A phenylalanine on a strand, next to a helical surface, marks this site on a RelE/ParE family toxin from a type II toxin-antitoxin system of Gemmatimonas sp. The binder is a 123-residue nanobody. All structures and binding outcomes here are computational estimates, not measurements.

Target: MALIAEFHPEARAEFDAAMEYYELVRPRLGSAFLAEVQAATAYAQRLPQAGAPVSDDLRRTFIRRFPYYLLYATEATRIYILAVAHFRRRPGYWRSRSGA

Starting nanobody: EVQLVESGGGLVQPGGSLRLSCAASGFRFFLYDMSWVRQAPGKGLEWIGRIWTLLIINYNPSLKSLVTISRDNSKNTLYLQMNSLRAEDTATYYCARDVYRYGSRRPYTIDYWGQGTTVTVSS

Here is the predicted structure of the unmutated complex.
């Protein structure tokens, strides 16, 4: 069965902020970011074990073209995205977002 | 100017199916979540569901089995597929632009509405 994707509210906020930022930089850059996040999300849904381990329960997958990664946990029926994280954020800054 | 124009309403027999469309213009469609809302004659507004920019969908649990929401960002269009229609599904169906605000008690707020398209389910 395909896993559904759900986003932590703070991960949703990170995605929204990045998308808005890139759209201000130039037209279509925000939509390119959206497309790459969608592709990374779909990849994690199909192959949740392919992401690089970050801890026992957490994995990451890179977002192409942009200096971001998705941090996610795999659950029985879903992947739960804890962060849409810029490479410059301190590792583990997302720890308070449950189970980190 | 923000415009949301619904189409696809009309008369349909019980058990039938109908696909509604909402054409969006005057804003960058892909940046916004979108909702469908309906109002049966003499009744209040009933939220049907929301589709995120990331294509994640939240449905009203009481309607989830009857409807499918989708969007095509390349066409600036929102869709509502309805199946197994019943007389109680007779309503005006509205397309709505939904705004997410992280940290708010009410994180979603509809700021623009379409004019609505009327669906009548009758034999």
């Amino acid at each position: 069965m395909a896993l559904i994707a759900e986003f932590h509210p703070e991960a949703r906020a990170e995605f929204d902020a990045a998308m808005e930022y890139y759209e201000l930089v130039r037209p279509r850059l925000g939509s390119a970011f959206l497309a790459e996040v969608q592709a990374a999300t779909a990849y994690a849904q199909r192959l949740p074990q392919a992401g690089a381990p970050v801890s026992d329960d957490l994995r990451r997958t890179f977002i192409r073209r942009f200096p971001y990664y998705l941090l996610y946990a795999t659950e029985a029926t879903r992947i739960y995205i804890l962060a849409v994280a810029h490479f410059r954020r301190r590792p583990g800054y997302w720890r308070s977002r449950s189970g980190a | 100017e923000v415009q949301l124009v619904e189409s696809g309403g009309g008369l349909v027999q019980p058990g039938g199916s109908l696909r509604l469309s909402c054409a969006a213009s005057g804003f960058r469609f892909f940046l916004y979540d979108m909702s469908w809302v309906r109002q049966a004659p003499g009744k209040g507004l009933e939220w049907i569901g929301r589709i995120w920019t990331l294509l994640i969908i939240n449905y009203n649990p009481s309607l989830k089995s009857l409807v499918t929401i989708s969007r095509d960002n390349s066409k600036n269009t929102l869709y509502l597929q309805m199946n197994s229609l019943r007389a109680e599904d007779t309503a005006t169906y509205y397309c709505a632009r939904d705004v997410y605000r992280y940290g708010s008690r009410r994180p979603y707020t509809i700021d623009y509405w379409g004019q609505g398209t009327t669906v009548t389910v009758s034999s």

Numbering is sequential along each chain. Each variant edits the best nanobody so far, called the incumbent.

## Position 107

Problem: Is Pro107 to Arg likely to hurt the interaction?

Solution: No, predicted binding stays about the same, and the incumbent remains. In CDR3, arginine reaches target Pro9 where proline has no lasting contact, without evident benefit.

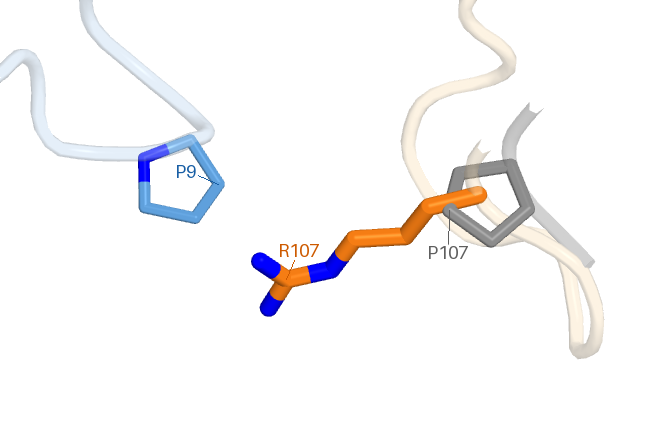
Pro107 to Arg beside target Pro9, with the old side chain gray, the new orange and the target blue. Only one of the repeated predictions is pictured each time, with dashes for its possible hydrogen bonds; the text goes by what most predictions agree on, which may be fewer bonds.

## Positions 30, 31 and 52

Problem: Do Phe30 to Glu, Leu31 to Thr and Trp52 to Asp sacrifice binding strength?

Solution: Yes, predicted strength falls sharply, and no reliable pose emerges. The original residues cover target Phe7, Met19 and Leu34, among others, a greasy surface that polar replacements probably suit poorly.

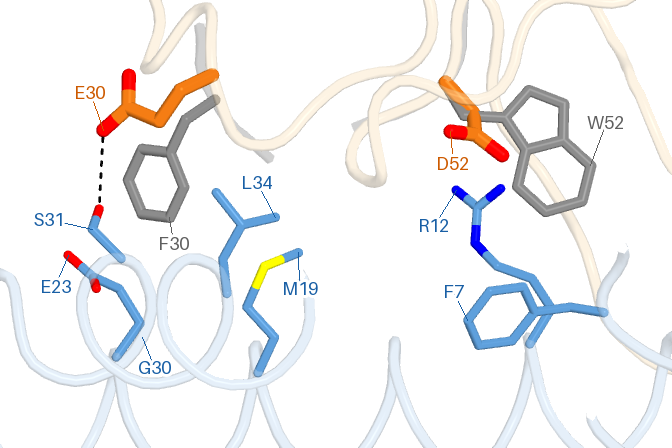
Phe30 to Glu and Trp52 to Asp, with target Phe7, Arg12, Met19 and Glu23.

## Position 102

Problem: After Tyr102 to Phe, does the binder attach better?

Solution: No, it is predicted to attach about as before. Either CDR3 ring rests on target Pro9, Glu10 and Ala13, so the hydroxyl seems dispensable.

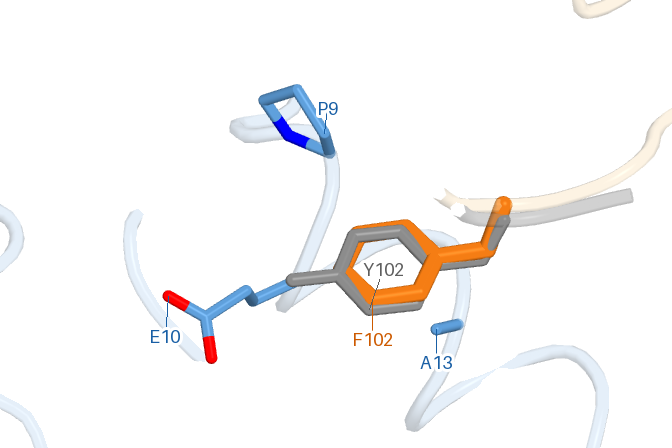
Tyr102 to Phe, with target Pro9, Glu10 and Ala13.

## Position 31

Problem: Is Leu31 to Met likely to hurt?

Solution: No, it is predicted to help greatly, and this variant becomes the incumbent. In CDR1, leucine touches only target Met19, while methionine also reaches Glu20 and Glu23. Its longer, flexible chain probably follows the helix better.

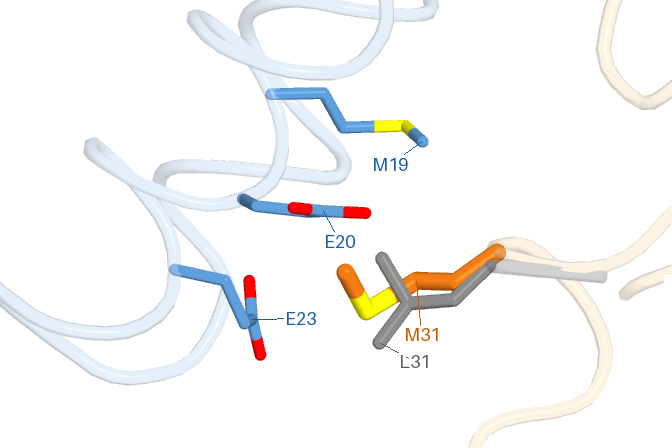
Leu31 to Met, with target Met19, Glu20 and Glu23.

## Positions 33, 52 and 56

Problem: Do Asp33 to Trp, Trp52 to Phe and Ile56 to Leu cost strength?

Solution: Yes, the computed loss is large. The pose is uncertain, but removing Asp33's salt bridge to target Arg12 may contribute, as may altering two side chains against target Phe7.

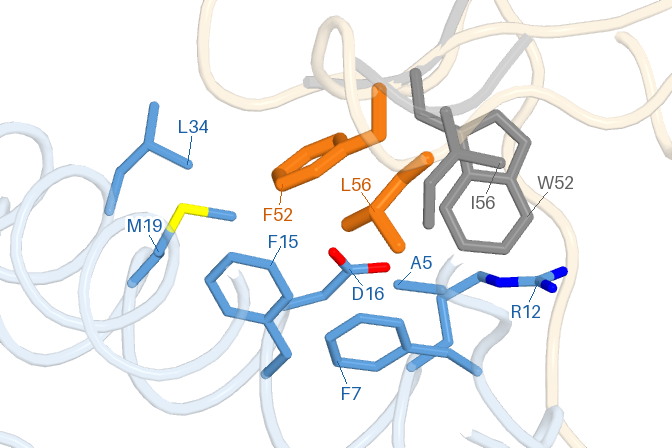
Trp52 to Phe and Ile56 to Leu, with target Ala5, Phe7 and Arg12.

## Positions 54, 102 and 108

Problem: Do Leu54 to Gln, Tyr102 to Asn and Tyr108 to Glu improve attachment?

Solution: No, modelled attachment is far weaker. No replacement holds a steady contact, and Tyr108's hydrogen bond to target Arg12 disappears. Polar glutamine probably suits Leu54's hydrophobic patch (target Phe7, Phe15, Leu34 and Val37) poorly.

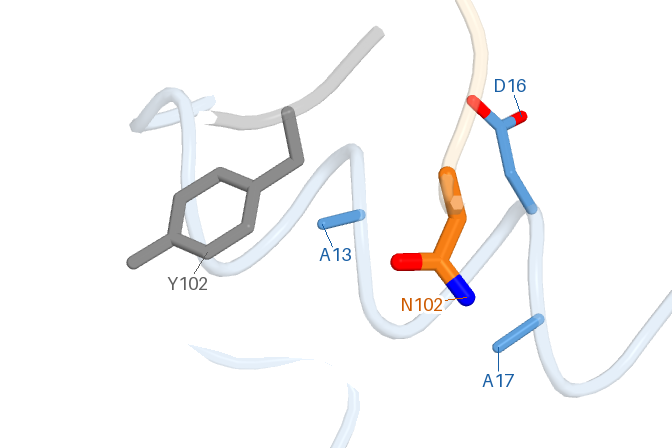
Tyr102 to Asn, with the old binder laid onto the new pose near target Ala13, Asp16 and Ala17.

## Positions 28, 54 and 102

Problem: Are Arg28 to Glu, Leu54 to Thr and Tyr102 to Leu likely to hurt?

Solution: Yes, predicted binding is far worse, with no dependable pose. Glutamate may repel target Glu23, and threonine may underfill the hydrophobic patch, but the edits' effects cannot be separated.

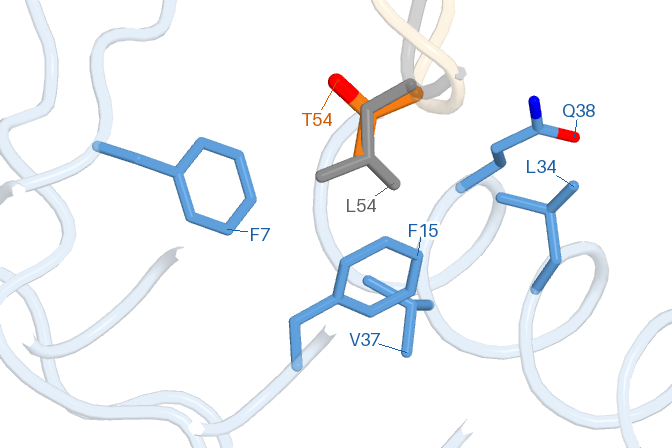
Leu54 to Thr, with target Phe7, Phe15, Leu34 and Val37.

## Positions 28, 52 and 56

Problem: Do Arg28 to Lys, Trp52 to Ser and Ile56 to Thr sacrifice strength?

Solution: No, predicted strength improves, and all three carry forward. Lys28 forms a salt bridge with target Glu23, which the incumbent's arginine merely touches. That may offset lost packing in CDR2, where Ser52 gives up target Phe7, Thr56 target Ala5 and Leu54 target Leu34. No edit earns the credit alone.

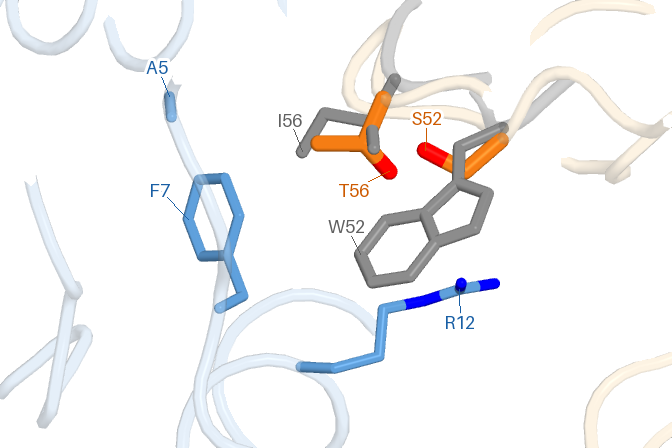
Ile56 to Thr and Trp52 to Ser, with target Ala5, Phe7 and Arg12.

## Positions 53, 56 and 109

Problem: After Thr53 to Ser, Thr56 to Asn and Thr109 to Lys, is attachment better?

Solution: No, it is predicted to be much poorer. Ser53 hydrogen-bonds to target Arg12 and Asn56 to target Ala5's backbone, while Lys109 finds no steady partner. However, Tyr100 and Tyr102 lose packing against target Arg12, Glu10 and Ala13, which may outweigh the new bonds.

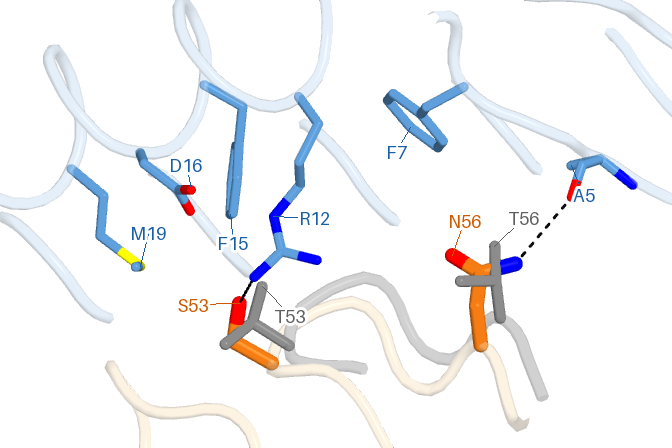
Thr53 to Ser and Thr56 to Asn, with target Ala5, Phe7 and Arg12.

## Positions 53, 56 and 107

Problem: Are Thr53 to Pro, Thr56 to Ile and Pro107 to Arg likely to hurt?

Solution: No, together they are expected to help, and they form the new incumbent. Where threonine only grazes the target, Pro53's backbone hydrogen-bonds to target Gln38. Ile56 regains target Ala5, Leu54 regains target Leu34, and Arg107 meets target Pro9. Proline may steady CDR2, though its effect is not isolated.

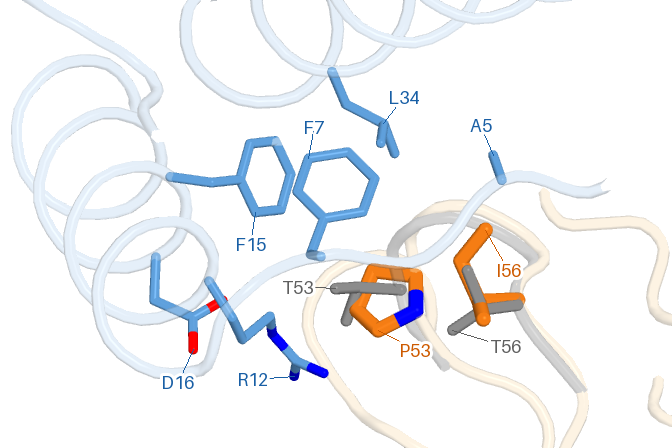
Thr53 to Pro and Thr56 to Ile, with target Ala5, Phe7, Phe15 and Leu34.

## Position 55

Problem: Does Leu55 to Tyr sacrifice strength?

Solution: Yes, computed strength drops. Tyrosine presses against target Gln38, which leucine only brushes, but Pro53's hydrogen bond disappears, and Phe30 and Leu54 lose target Leu34. The larger ring probably displaces its neighbours.

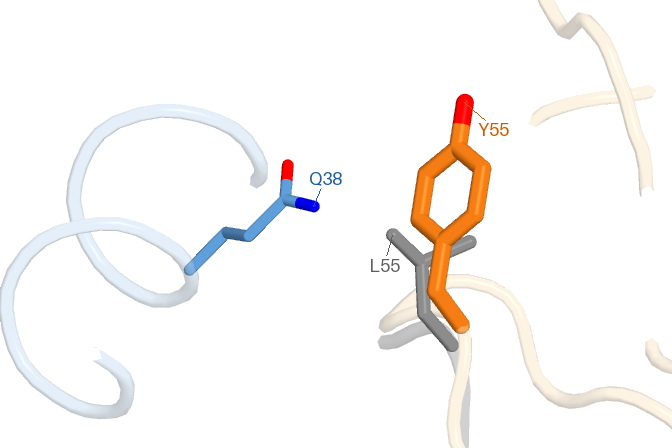
Leu55 to Tyr, with target Gln38.

## Position 52

Problem: After Ser52 to Arg, does the binder attach better?

Solution: No, it is predicted to attach less well. Serine only skims target Arg12, whereas arginine brings a like charge close to it. Repulsion plausibly outweighs a new salt bridge to target Glu6.

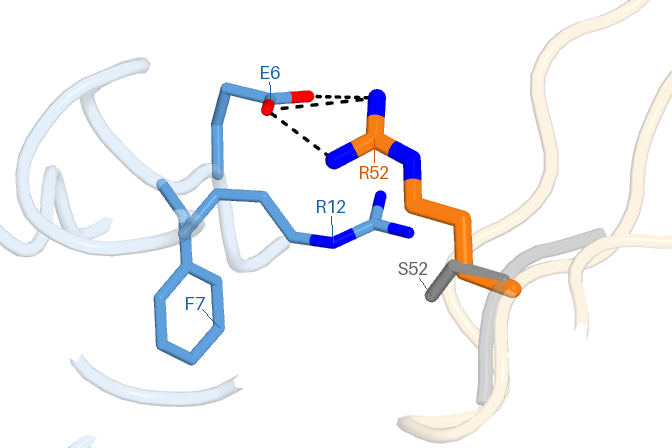
Ser52 to Arg, with target Glu6, Phe7 and Arg12.

## Position 54

Problem: Is Leu54 to Ile likely to hurt?

Solution: Yes, modelled binding weakens. Isoleucine keeps target Phe7, Phe15 and Leu34 but misses Val37. Branching nearer the backbone seems to fit this patch less well, despite a new hydrogen bond from Tyr102 to target Glu10.

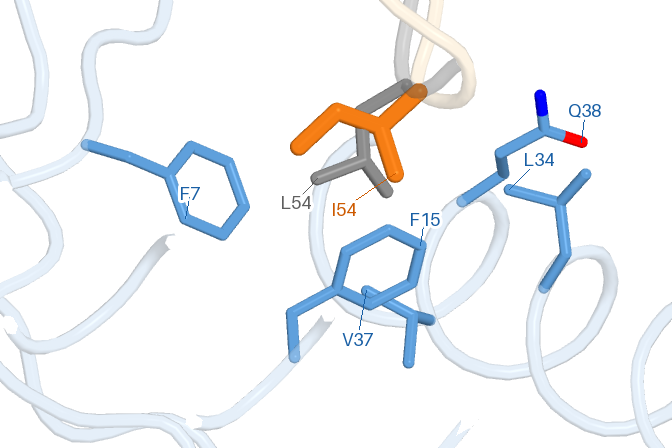
Leu54 to Ile, with target Phe7, Phe15, Leu34 and Val37.

## Positions 56, 58 and 107

Problem: Do Ile56 to Thr, Asn58 to Tyr and Arg107 to Pro cost strength?

Solution: Yes, predicted strength declines. Neither residue at 58 makes lasting contact, but Thr56 loosens from target Ala5 and Phe7, and CDR3 sheds contacts with target Pro9, Glu10 and Arg12. Binder Arg50 also nears target Arg12, possibly repelling it.

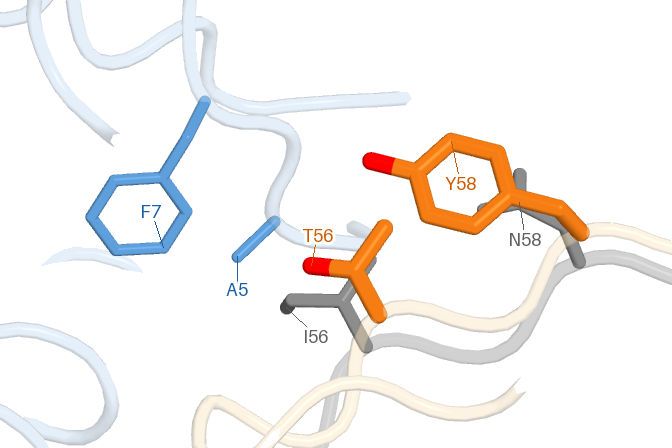
Ile56 to Thr and Asn58 to Tyr, with target Ala5 and Phe7.

## Positions 56, 57 and 107

Problem: Do Ile56 to Thr, Ile57 to Thr and Arg107 to Pro improve attachment?

Solution: No, predicted attachment is about as before, so the incumbent stays. Thr56 keeps target Phe7, position 57 remains out of steady contact, and Pro107 leaves target Pro9. Two edits are shared with the previous variant, which suggests Tyr58 contributes to that loss.

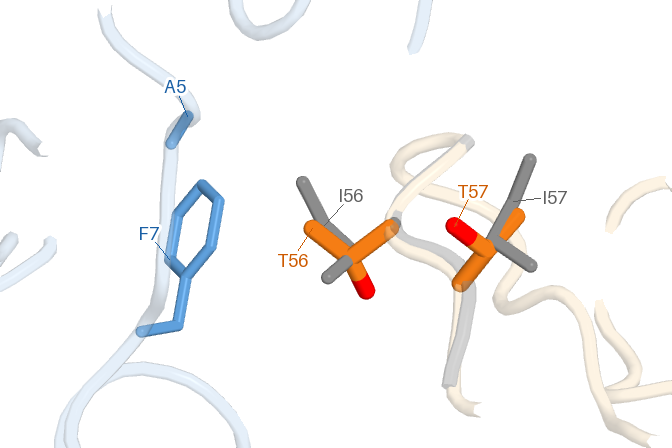
Ile56 to Thr and Ile57 to Thr, with target Ala5 and Phe7.

## Position 102

Problem: Is Tyr102 to Gly likely to hurt?

Solution: No, computed binding holds about level, and the incumbent stays. The ring's contacts vanish and Arg107 leaves target Pro9, but binder Arg106 may compensate by touching that proline and hydrogen-bonding to target Phe7's backbone.

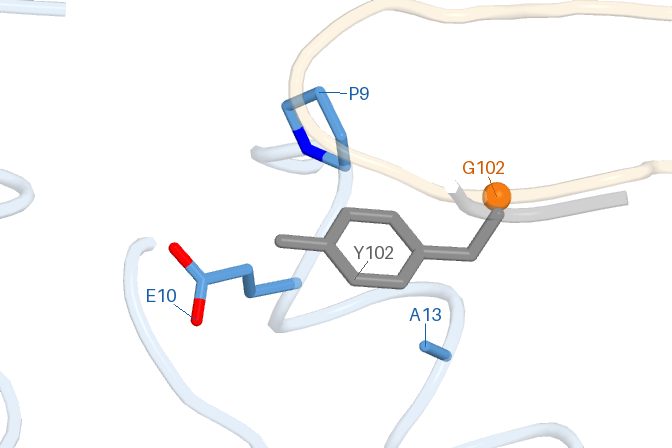
Tyr102 to Gly, with target Pro9, Glu10 and Ala13.

## Position 30

Problem: Does Phe30 to Tyr sacrifice strength?

Solution: Yes, predicted strength falls. Tyrosine hydrogen-bonds to target Glu23 but loses packing against it and target Gly30, suggesting the hydroxyl disturbs a snug fit.

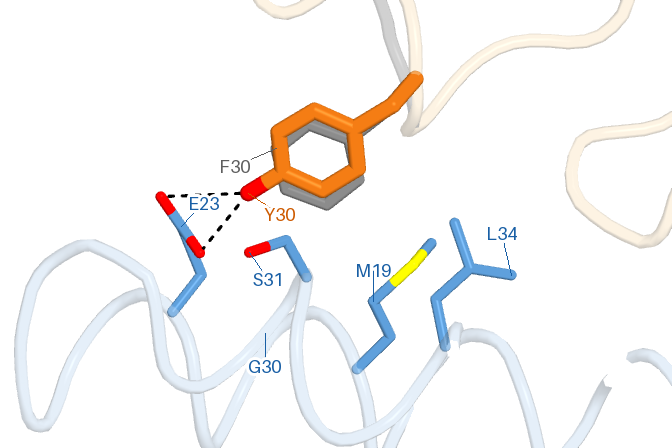
Phe30 to Tyr, with target Met19, Glu23, Gly30, Ser31 and Leu34.

## Positions 31, 53 and 54

Problem: After Met31 to Tyr, Pro53 to Tyr and Leu54 to Ile, is attachment better?

Solution: No, it is predicted to be far worse, with no trustworthy pose. Ile54 is unfavorable alone, and the two rings may add crowding where Met31 meets target Met19 and Pro53 meets target Gln38.

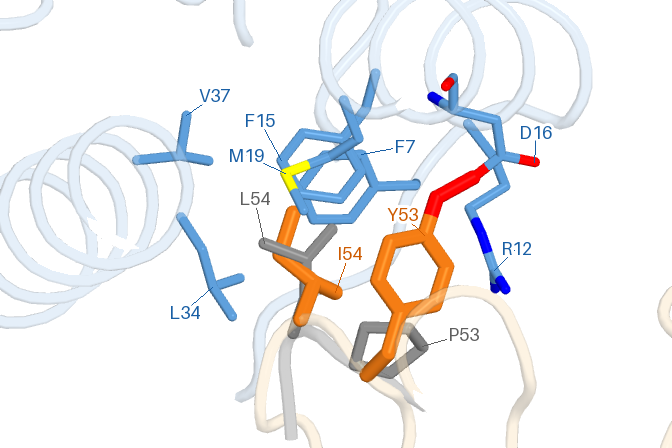
Pro53 to Tyr and Leu54 to Ile, with target Phe7, Phe15, Leu34 and Val37.

## What the target wants

The best design overall is the variant edited at 53, 56 and 107: EVQLVESGGGLVQPGGSLRLSCAASGFKFFMYDMSWVRQAPGKGLEWIGRISPLLIINYNPSLKSLVTISRDNSKNTLYLQMNSLRAEDTATYYCARDVYRYGSRRRYTIDYWGQGTTVTVSS

It differs from the start by Arg28 to Lys, Leu31 to Met, Trp52 to Ser, Thr53 to Pro and Pro107 to Arg. Its predicted binding is far better, with a confidently modelled interface.

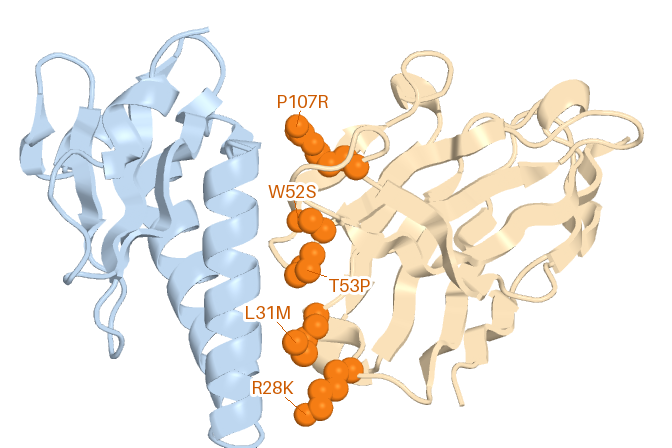
The final complex, with the target pale blue, the binder pale orange and side chains differing from the start as orange spheres.

The predictions favor precisely shaped hydrophobic side chains: Phe30 against target Met19 and Leu34, Met31 along target Met19 and Glu20, and Leu54 among target Phe7, Phe15, Leu34 and Val37. Around them, the best design pairs Lys28 with target Glu23 and Asp33 with target Arg12, and carries small Ser52 and rigid Pro53, though support for these comes mostly from combined edits. Positions 102 and 107 appear tolerant.

The predictions disfavor arginine at 52, tyrosine at 30 or 55, isoleucine at 54, and combinations that put polar residues on the hydrophobic surface or trade packing for side-chain hydrogen bonds.